# Fitting a nanobody to a bacterial deaminase-reductase domain

How does a binder grip a surface that mixes oily side chains, exposed backbone and charges of both signs? Each calls for different chemistry, and a polar group taken out of water generally needs a new partner. That is the problem posed by this target, a bacterial protein containing a bifunctional deaminase-reductase C-terminal domain. All structures and binding effects here are computed, not measured, and may be mistaken.

Target sequence: MGKVIFSISMSLDGFVAGPNDGPDNPLGDGGERLFHWYFSGDTEVRIPGAPLFKVSRESAELLQEAIRTMGAMVAGRRMFDIARAWGGNPPMSPCFVLTHNPPQEWVKEGSPFTFVTDGIESAIRQAKQAGGNKHVAIATASTMQQCLNAGLLDEIHINLVPVLLGGGVRLFDHLGTKPVELERTRVVEAPGVTHLTFRIVK

Starting nanobody: QVQLQESGGGLVQPGGSLRLSCAASGSTSSIEAYGWYRQAPGKQRELVAAINILGDTEYADSVKGRFTISRDNAKNTVYLQMNSLKPEDTAVYYCTATLYNPLLAYWGQGTQVTVSS

Modelled complex:
Amino acid sequence: MGKVIFSISMSLDGFVAGPNDGPDNPLGDGGERLFHWYFSGDTEVRIPGAPLFKVSRESAELLQEAIRTMGAMVAGRRMFDIARAWGGNPPMSPCFVLTHNPPQEWVKEGSPFTFVTDGIESAIRQAKQAGGNKHVAIATASTMQQCLNAGLLDEIHINLVPVLLGGGVRLFDHLGTKPVELERTRVVEAPGVTHLTFRIVK
Amino acid sequence: QVQLQESGGGLVQPGGSLRLSCAASGSTSSIEAYGWYRQAPGKQRELVAAINILGDTEYADSVKGRFTISRDNAKNTVYLQMNSLKPEDTAVYYCTATLYNPLLAYWGQGTQVTVSS
């Protein structure tokens, strides 16, 4: 049974990008520190179409598990635009992009993208169908928030980095007023990062 | 955003050489690594070479010893020197730039390399 999973690197103080983020500063000030763990170890992890990762052994096992188990991706339009459609090479395929106005240059037979114009529930349904028994990866915080608010999110995976950014883009912002209960299901200690897995208690 | 513009492709005889260039513009200070990928007709894109901000390099086994990646930090430009070219090197070659966040990887439009007599 495929799950809907959100995964992201986050500072101890809750930020996923530093201050002054934007198209010309996409990680924000100091935000690169959230990702150093991808490139500071000795274990190679290669994903087709992505850069070579050199991570700790502990982090490699998690990345390799994700590669084996993820079968589709859902992203928002803003990420699609900032990444310039990844040149037609999204991080995961098939890639479902939420937008009211599909970009016609990518609405083609053989495109790695499916544009979804009727909301998050439709995007998740199509992504689950495309992924079969594999999981659906949620690529952005705004899409994660939509999934959570619609009761569609199954797991949150946090790569917790031992840094205080002091400002920037807060991951858990714009949530509803009711608490959401989480069950911690896995903790992996690694050099430079602690990997945390939470199940959404529904 | 990062924009990437490749140049230097073309037609070359087996055993010949080409030098590809890729000029980066935009938010280049956030780039962790540059890479060259290639895609032959009917095949998946494959990594050819990569170079990170520290100067560490990586090569596909099929090009080791023949291809060299390098960068000019002052010009925000990365190069791929391709020597001893073979017909199987025929492909569209893409420059890539990966930020520290791997969801932010940028691709150029590609440049054709054809190795044929």

Numbering runs sequentially along each chain, not by an antibody scheme. Replacements are always in the binder, and each trial is compared with the best design so far.

## CDR3 and the surface beneath it

What follows from Y100->L + A105->G? The binder's Y100 lies against target L27, E32, F35, H36 and F39, while its A105 only grazes target A83 and W86. Predicted binding is reduced, and no reliable bound structure emerges. Leucine may cover that broad patch less well than tyrosine, though glycine could also loosen the loop.

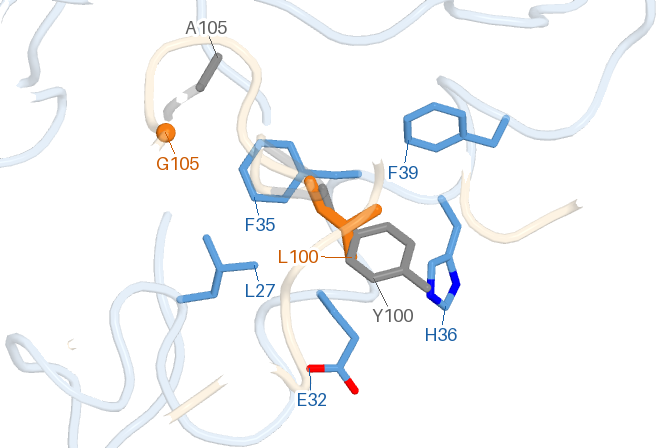
Y100->L + A105->G with target L27, E32, F35, H36 and F39; in close-ups, old side chains are gray, new ones orange and target residues blue. Here and below, any dashes link polar atoms that lie close in one sampled model; the text follows the consensus of the predictions, so the two can differ.

How does L99->R + L103->F fare? Binder L99 rests on target P26, and L103 touches target P91 while its backbone hydrogen-bonds to W86. Predicted affinity decreases sharply. The model cannot place this variant with confidence, so any blame on the added charge or bulk is conjecture.

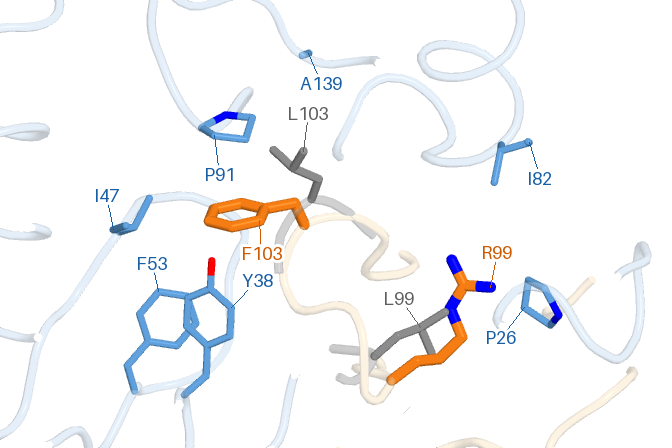
L99->R + L103->F with target P26, Y38, I47, F53, I82, P91 and A139.

What about I53->V + A105->T? Binder I53, in CDR2, has no lasting target contact, and A105 has only its glancing ones. The calculation strongly favors this pair, and both replacements are carried forward. V53 still makes no steady contact, but T105 sits against target G49 and hydrogen-bonds to its backbone, and binder T98 now reaches target F53. Threonine's hydroxyl plausibly anchors the loop, although the valine's share is untested.

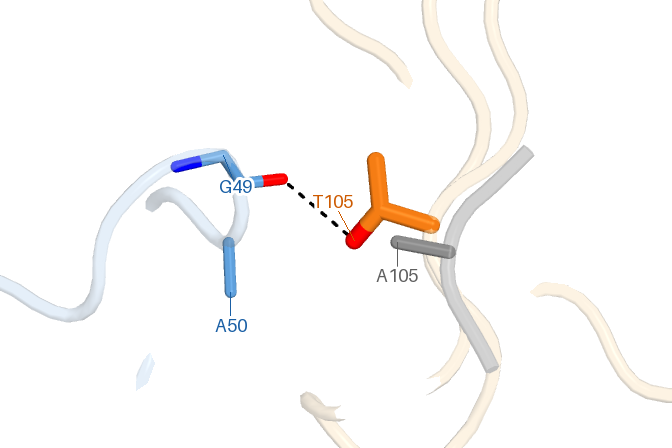
A105->T with target G49 and A50.

Where does E32->Y + T105->A lead? Binder E32, in CDR1, leans on target F39, and T105 holds the bond to G49. The variant underperforms in silico. Y32 still meets F39, while A105 goes back to brushing target A83 and W86. This fits a useful role for the threonine, without clearing the tyrosine.

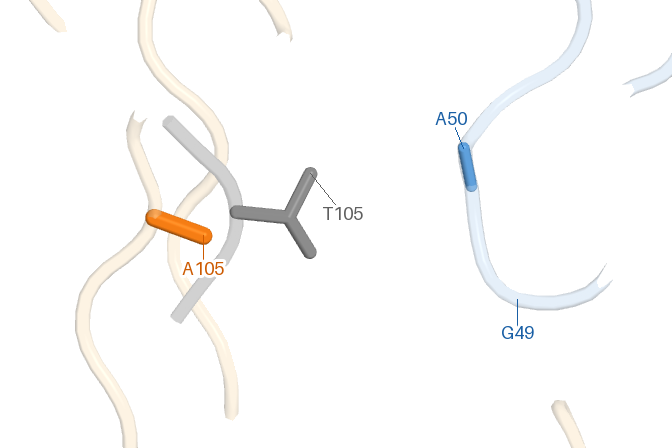
T105->A with target G49 and A50.

How does the loop take T98->I + Y100->E? Binder T98 hydrogen-bonds to the target's G49 backbone and touches A50 and F53, while Y100 here contacts target E32 and F39. Predicted binding is reduced. I98 keeps the nonpolar contacts but has no hydroxyl, and T105 also loses its bond to G49, though binder Y37 gains one. E100 meets target L27 and E32 but leaves F39. Trading a ring for an acid beside another acid is probably costly too.

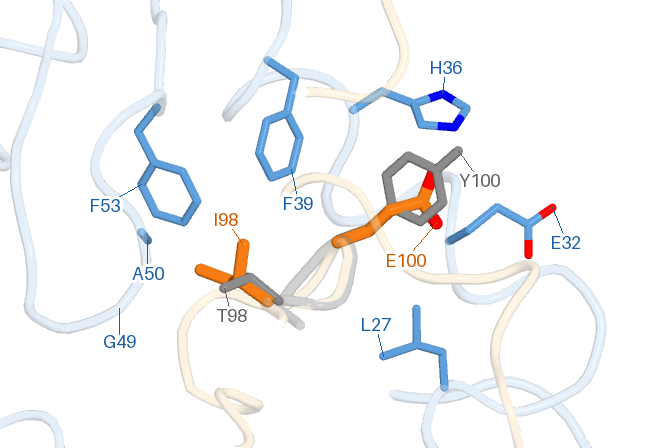
T98->I + Y100->E with target L27, E32, H36, F39, G49, A50 and F53.

## CDR1, CDR2 and the charged loop

What happens when E32->R + E58->K reverses two charges? Binder E32 touches target F39, and E58, in CDR2, lies on target L52 near the like-charged E44. The pair is predicted to boost binding, and both replacements stay. R32 keeps the F39 contact, and K58 forms a salt bridge with E44, despite sitting near target R46. Binder D56 also pairs with target K54, and binder N52 bonds to the target's L52 backbone. Turning repulsion into attraction is a likely contributor, though R32 may help as well.

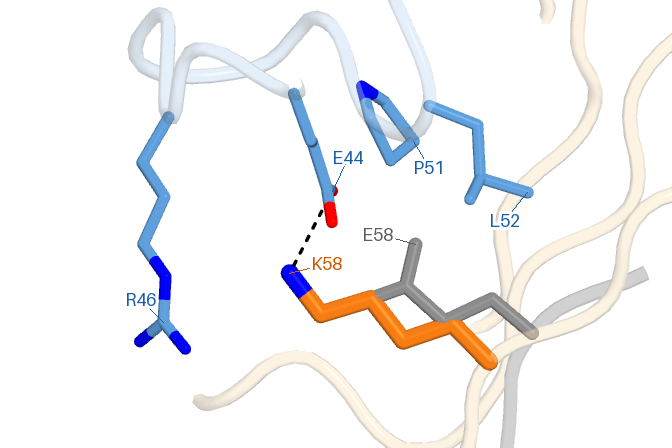
E58->K with target E44, R46, P51 and L52.

What comes of S30->L + L54->R? Neither binder residue, in CDR1 and CDR2 respectively, contacts the target steadily. Predicted affinity increases, and both replacements join the best design so far. L30 settles onto target P26 and L27. R54 forms a salt bridge with target D42 and a hydrogen bond to the G41 backbone, though target K54 is close. Each seems to extend the interface with matching chemistry, so the credit cannot be divided.

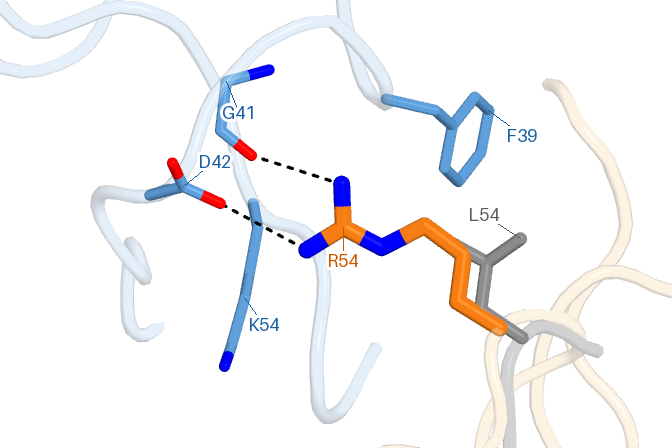
L54->R with target F39, G41, D42 and K54.

How does L30->R + T57->I compare? Binder L30 covers target P26 and L27, while T57 hardly reaches target L52. The calculation disfavors it. I57 remains marginal. R30 keeps P26, hydrogen-bonds to its backbone and to N25, and pairs with target E32, but gives up L27. These polar bonds may not repay the lost nonpolar contact and the cost of shedding water.

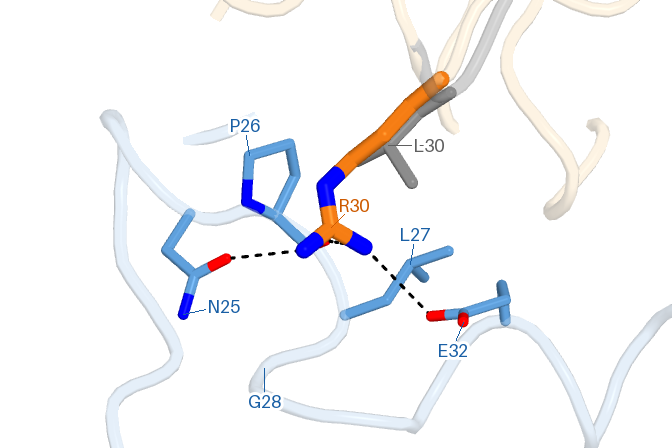
L30->R with target N25, P26, L27, G28 and E32.

## The aromatic patch and its edges

What is the effect of T98->F + N101->G in CDR3? Binder T98 bonds to the target's G49 backbone and touches A50 and F53, and N101 rests on target F35. The pair is predicted to diminish binding. F98 adds contacts with target Y38 and F39, and G101 swaps F35 for a backbone hydrogen bond to Y38. As with isoleucine, however, position 98 loses its G49 bond, and binder N52 and R54 each lose a hydrogen bond too. Extra packing apparently fails to compensate, or glycine leaves the loop too flexible.

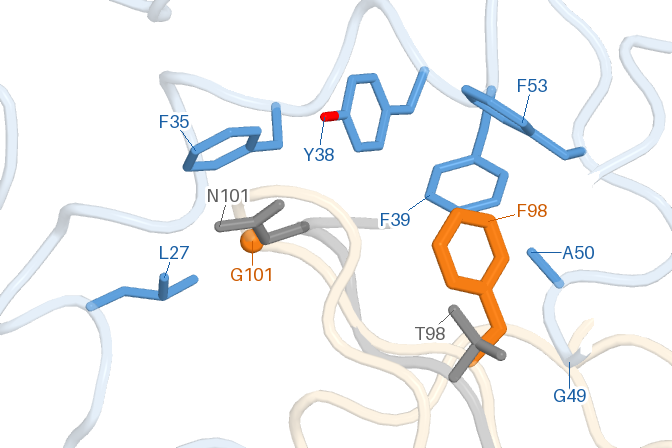
T98->F + N101->G with target L27, F35, Y38, F39, G49, A50 and F53.

How does CDR1 respond to S27->A + Y34->N? Binder S27 hydrogen-bonds to the target's D24 backbone, and Y34 skims target P51. Predicted binding is essentially unchanged, and the pair is not kept. A27 loses the bond and only brushes target D24 and P26, while N34 is as peripheral as the tyrosine. The serine's bond seems to be worth little, perhaps because water can stand in for it.

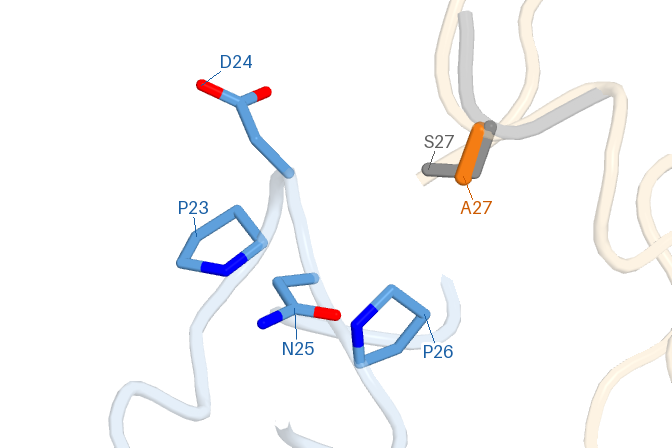
S27->A with target P23, D24, N25 and P26.

And L30->S + K58->D? Binder L30 sits on target P26 and L27, while K58 touches target L52 and pairs with E44. Predicted affinity decreases. S30 has no lasting contact, and D58 keeps L52 but again puts a negative charge beside E44. Either loss could account for the result.

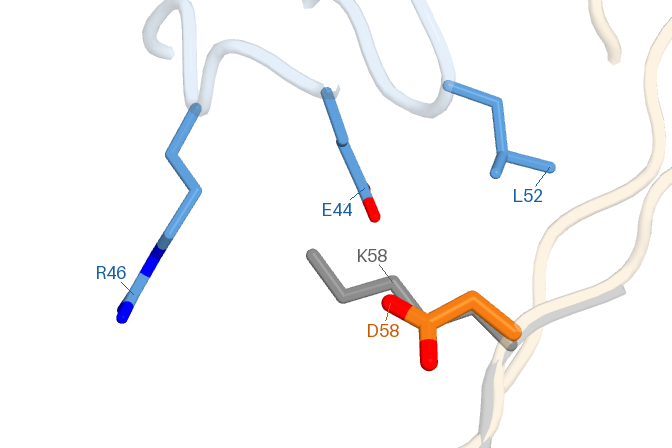
K58->D with target E44, R46 and L52.

What does L30->A + R32->I do? Binder L30 spans target P26 and L27, and R32 lies against target F39. This variant underperforms in silico. I32 keeps F39 and adds target F53, but A30 scarcely reaches L27. Like serine, alanine is probably too short here, although removing the arginine may also matter.

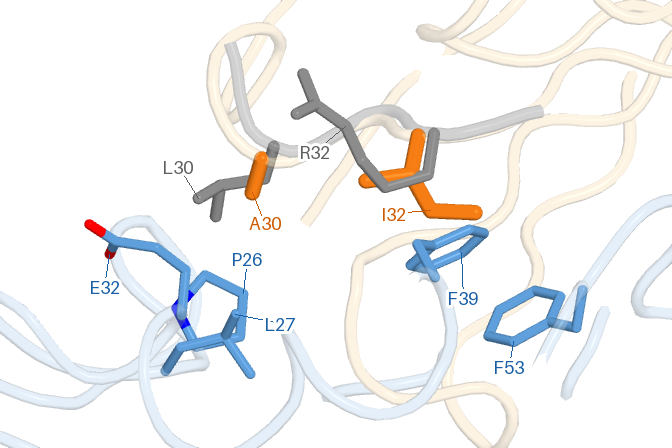
L30->A + R32->I with target P26, L27, E32, F39 and F53.

## The CDR3 tip and its flanks

How does the interface take R32->Y + P102->G? Binder R32 touches target F39, and P102 nestles among target Y38, I47 and F53. Predicted binding is greatly reduced. Y32 keeps F39, adds target L52 and F53, and bonds to the L52 backbone. G102 only grazes the proline's former neighbors, and binder D56 loses its salt bridge to target K54. Losing proline's packing and rigidity is a plausible cause, though both designs carrying Y32 fall behind.

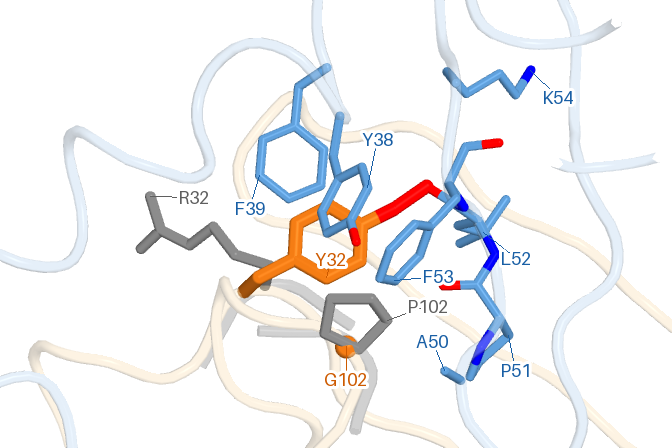
R32->Y + P102->G with target Y38, F39, A50, P51, L52, F53 and K54.

What results from Y100->V + P102->V? Binder Y100 spans target L27, E32, F35, H36 and F39, while P102 contacts target Y38, I47 and F53. The calculation strongly disfavors the pair. Yet the valines keep all those partners except H36, so the contacts explain little of the drop. Tyrosine's broad face or proline's hold on the backbone may supply what valine cannot.

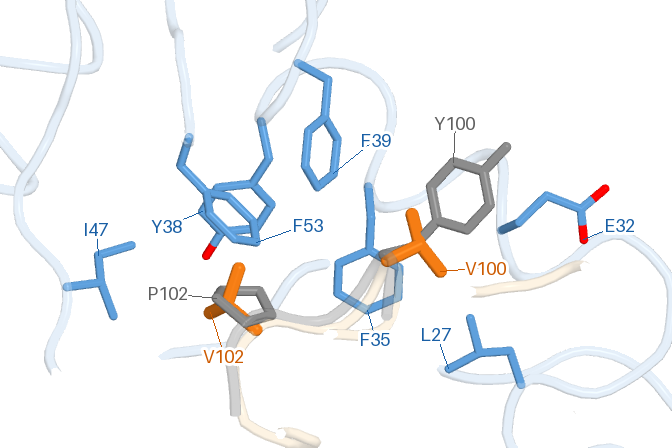
Y100->V + P102->V with target L27, E32, F35, Y38, F39, I47 and F53.

Where does P102->R + L103->I leave the design? Binder P102 occupies its niche by target Y38, I47 and F53, and L103 touches target M79 and P91, with a backbone bond to W86. Predicted affinity decreases steeply, and the model finds no trustworthy binding arrangement. A long, charged arginine probably suits that nonpolar niche poorly, and isoleucine's branching may also disturb the loop.

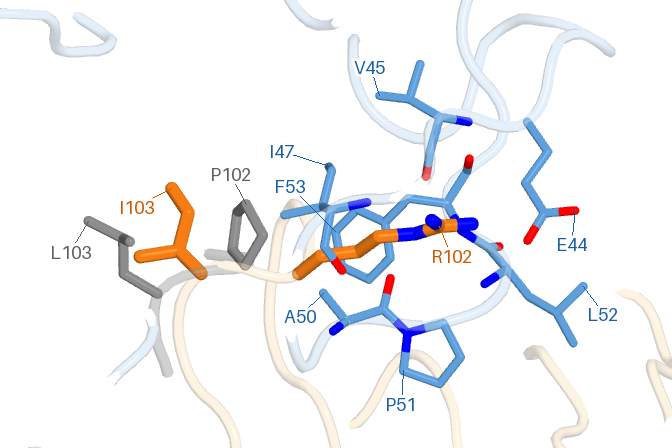
P102->R + L103->I, laid onto the earlier design's pose, with target E44, V45, I47, A50, P51, L52 and F53.

What about L103->K + Y106->K? Binder L103 contacts target M79, P91 and W86, while Y106 lies on target I82 and A83 and bonds to the I82 backbone. The pair is predicted to diminish binding greatly. K103 keeps M79 and W86 and gains hydrogen bonds to the backbone of target S7 and A139, but loses P91. K106 keeps the hydrogen bond without the packing, and binder Q1 loses several contacts. Placing charges on this largely nonpolar surface likely costs more than the new bonds return.

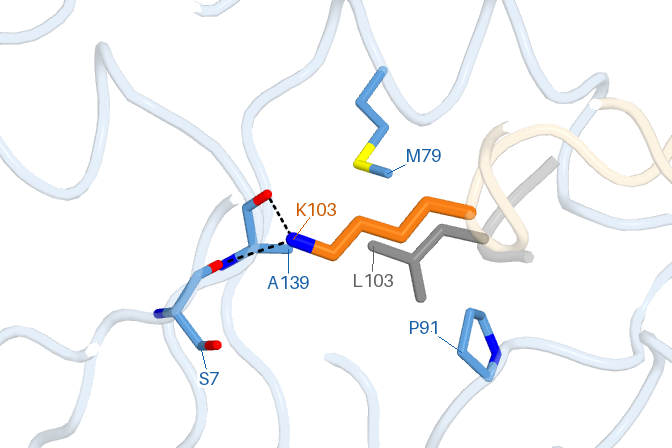
L103->K with target S7, M79, P91 and A139.

## The whole interface

The best design overall carries S30->L + E32->R + I53->V + L54->R + E58->K + A105->T. Its predicted binding is greatly improved over the start, and its interface is modelled with confidence.

Final nanobody: QVQLQESGGGLVQPGGSLRLSCAASGSTSLIRAYGWYRQAPGKQRELVAAINVRGDTKYADSVKGRFTISRDNAKNTVYLQMNSLKPEDTAVYYCTATLYNPLLTYWGQGTQVTVSS

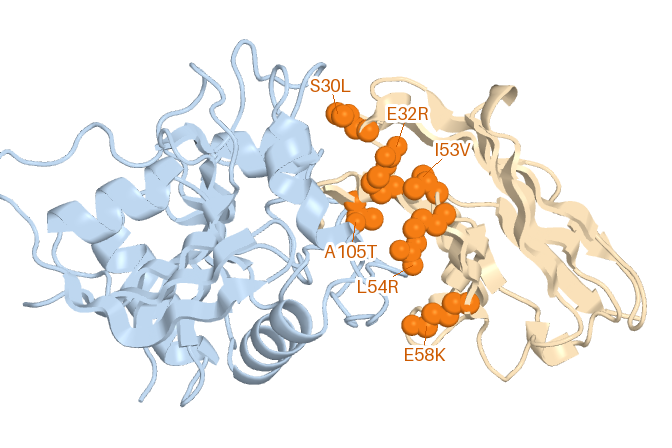
The whole final complex, with the target pale blue, the binder pale orange and side chains that differ from the start as orange spheres.

So what does this target want? Replacements came in pairs, so each preference is an inference. The predictions favor a CDR3 that keeps its shape and nonpolar cover: Y100 across the patch around target F35 and F39, P102 among target Y38, I47 and F53, L103 on target M79 and P91, and Y106 on target I82 and A83. They also favor threonines at binder positions 98 and 105, whose small polar side chains can bond to the target's G49 backbone.

Around this core, the calculation prefers leucine at binder position 30, over target P26 and L27, and positive side chains at 54 and 58, facing target D42 and E44. Arginine at binder position 32 accompanies a predicted gain, but its role is less clear, and positions 27 and 34 appear tolerant. The predictions argue against shrinking or charging the nonpolar anchors, replacing the proline, or setting an acid beside target E44. New contacts seldom seem to make up for the loss of a well-matched one.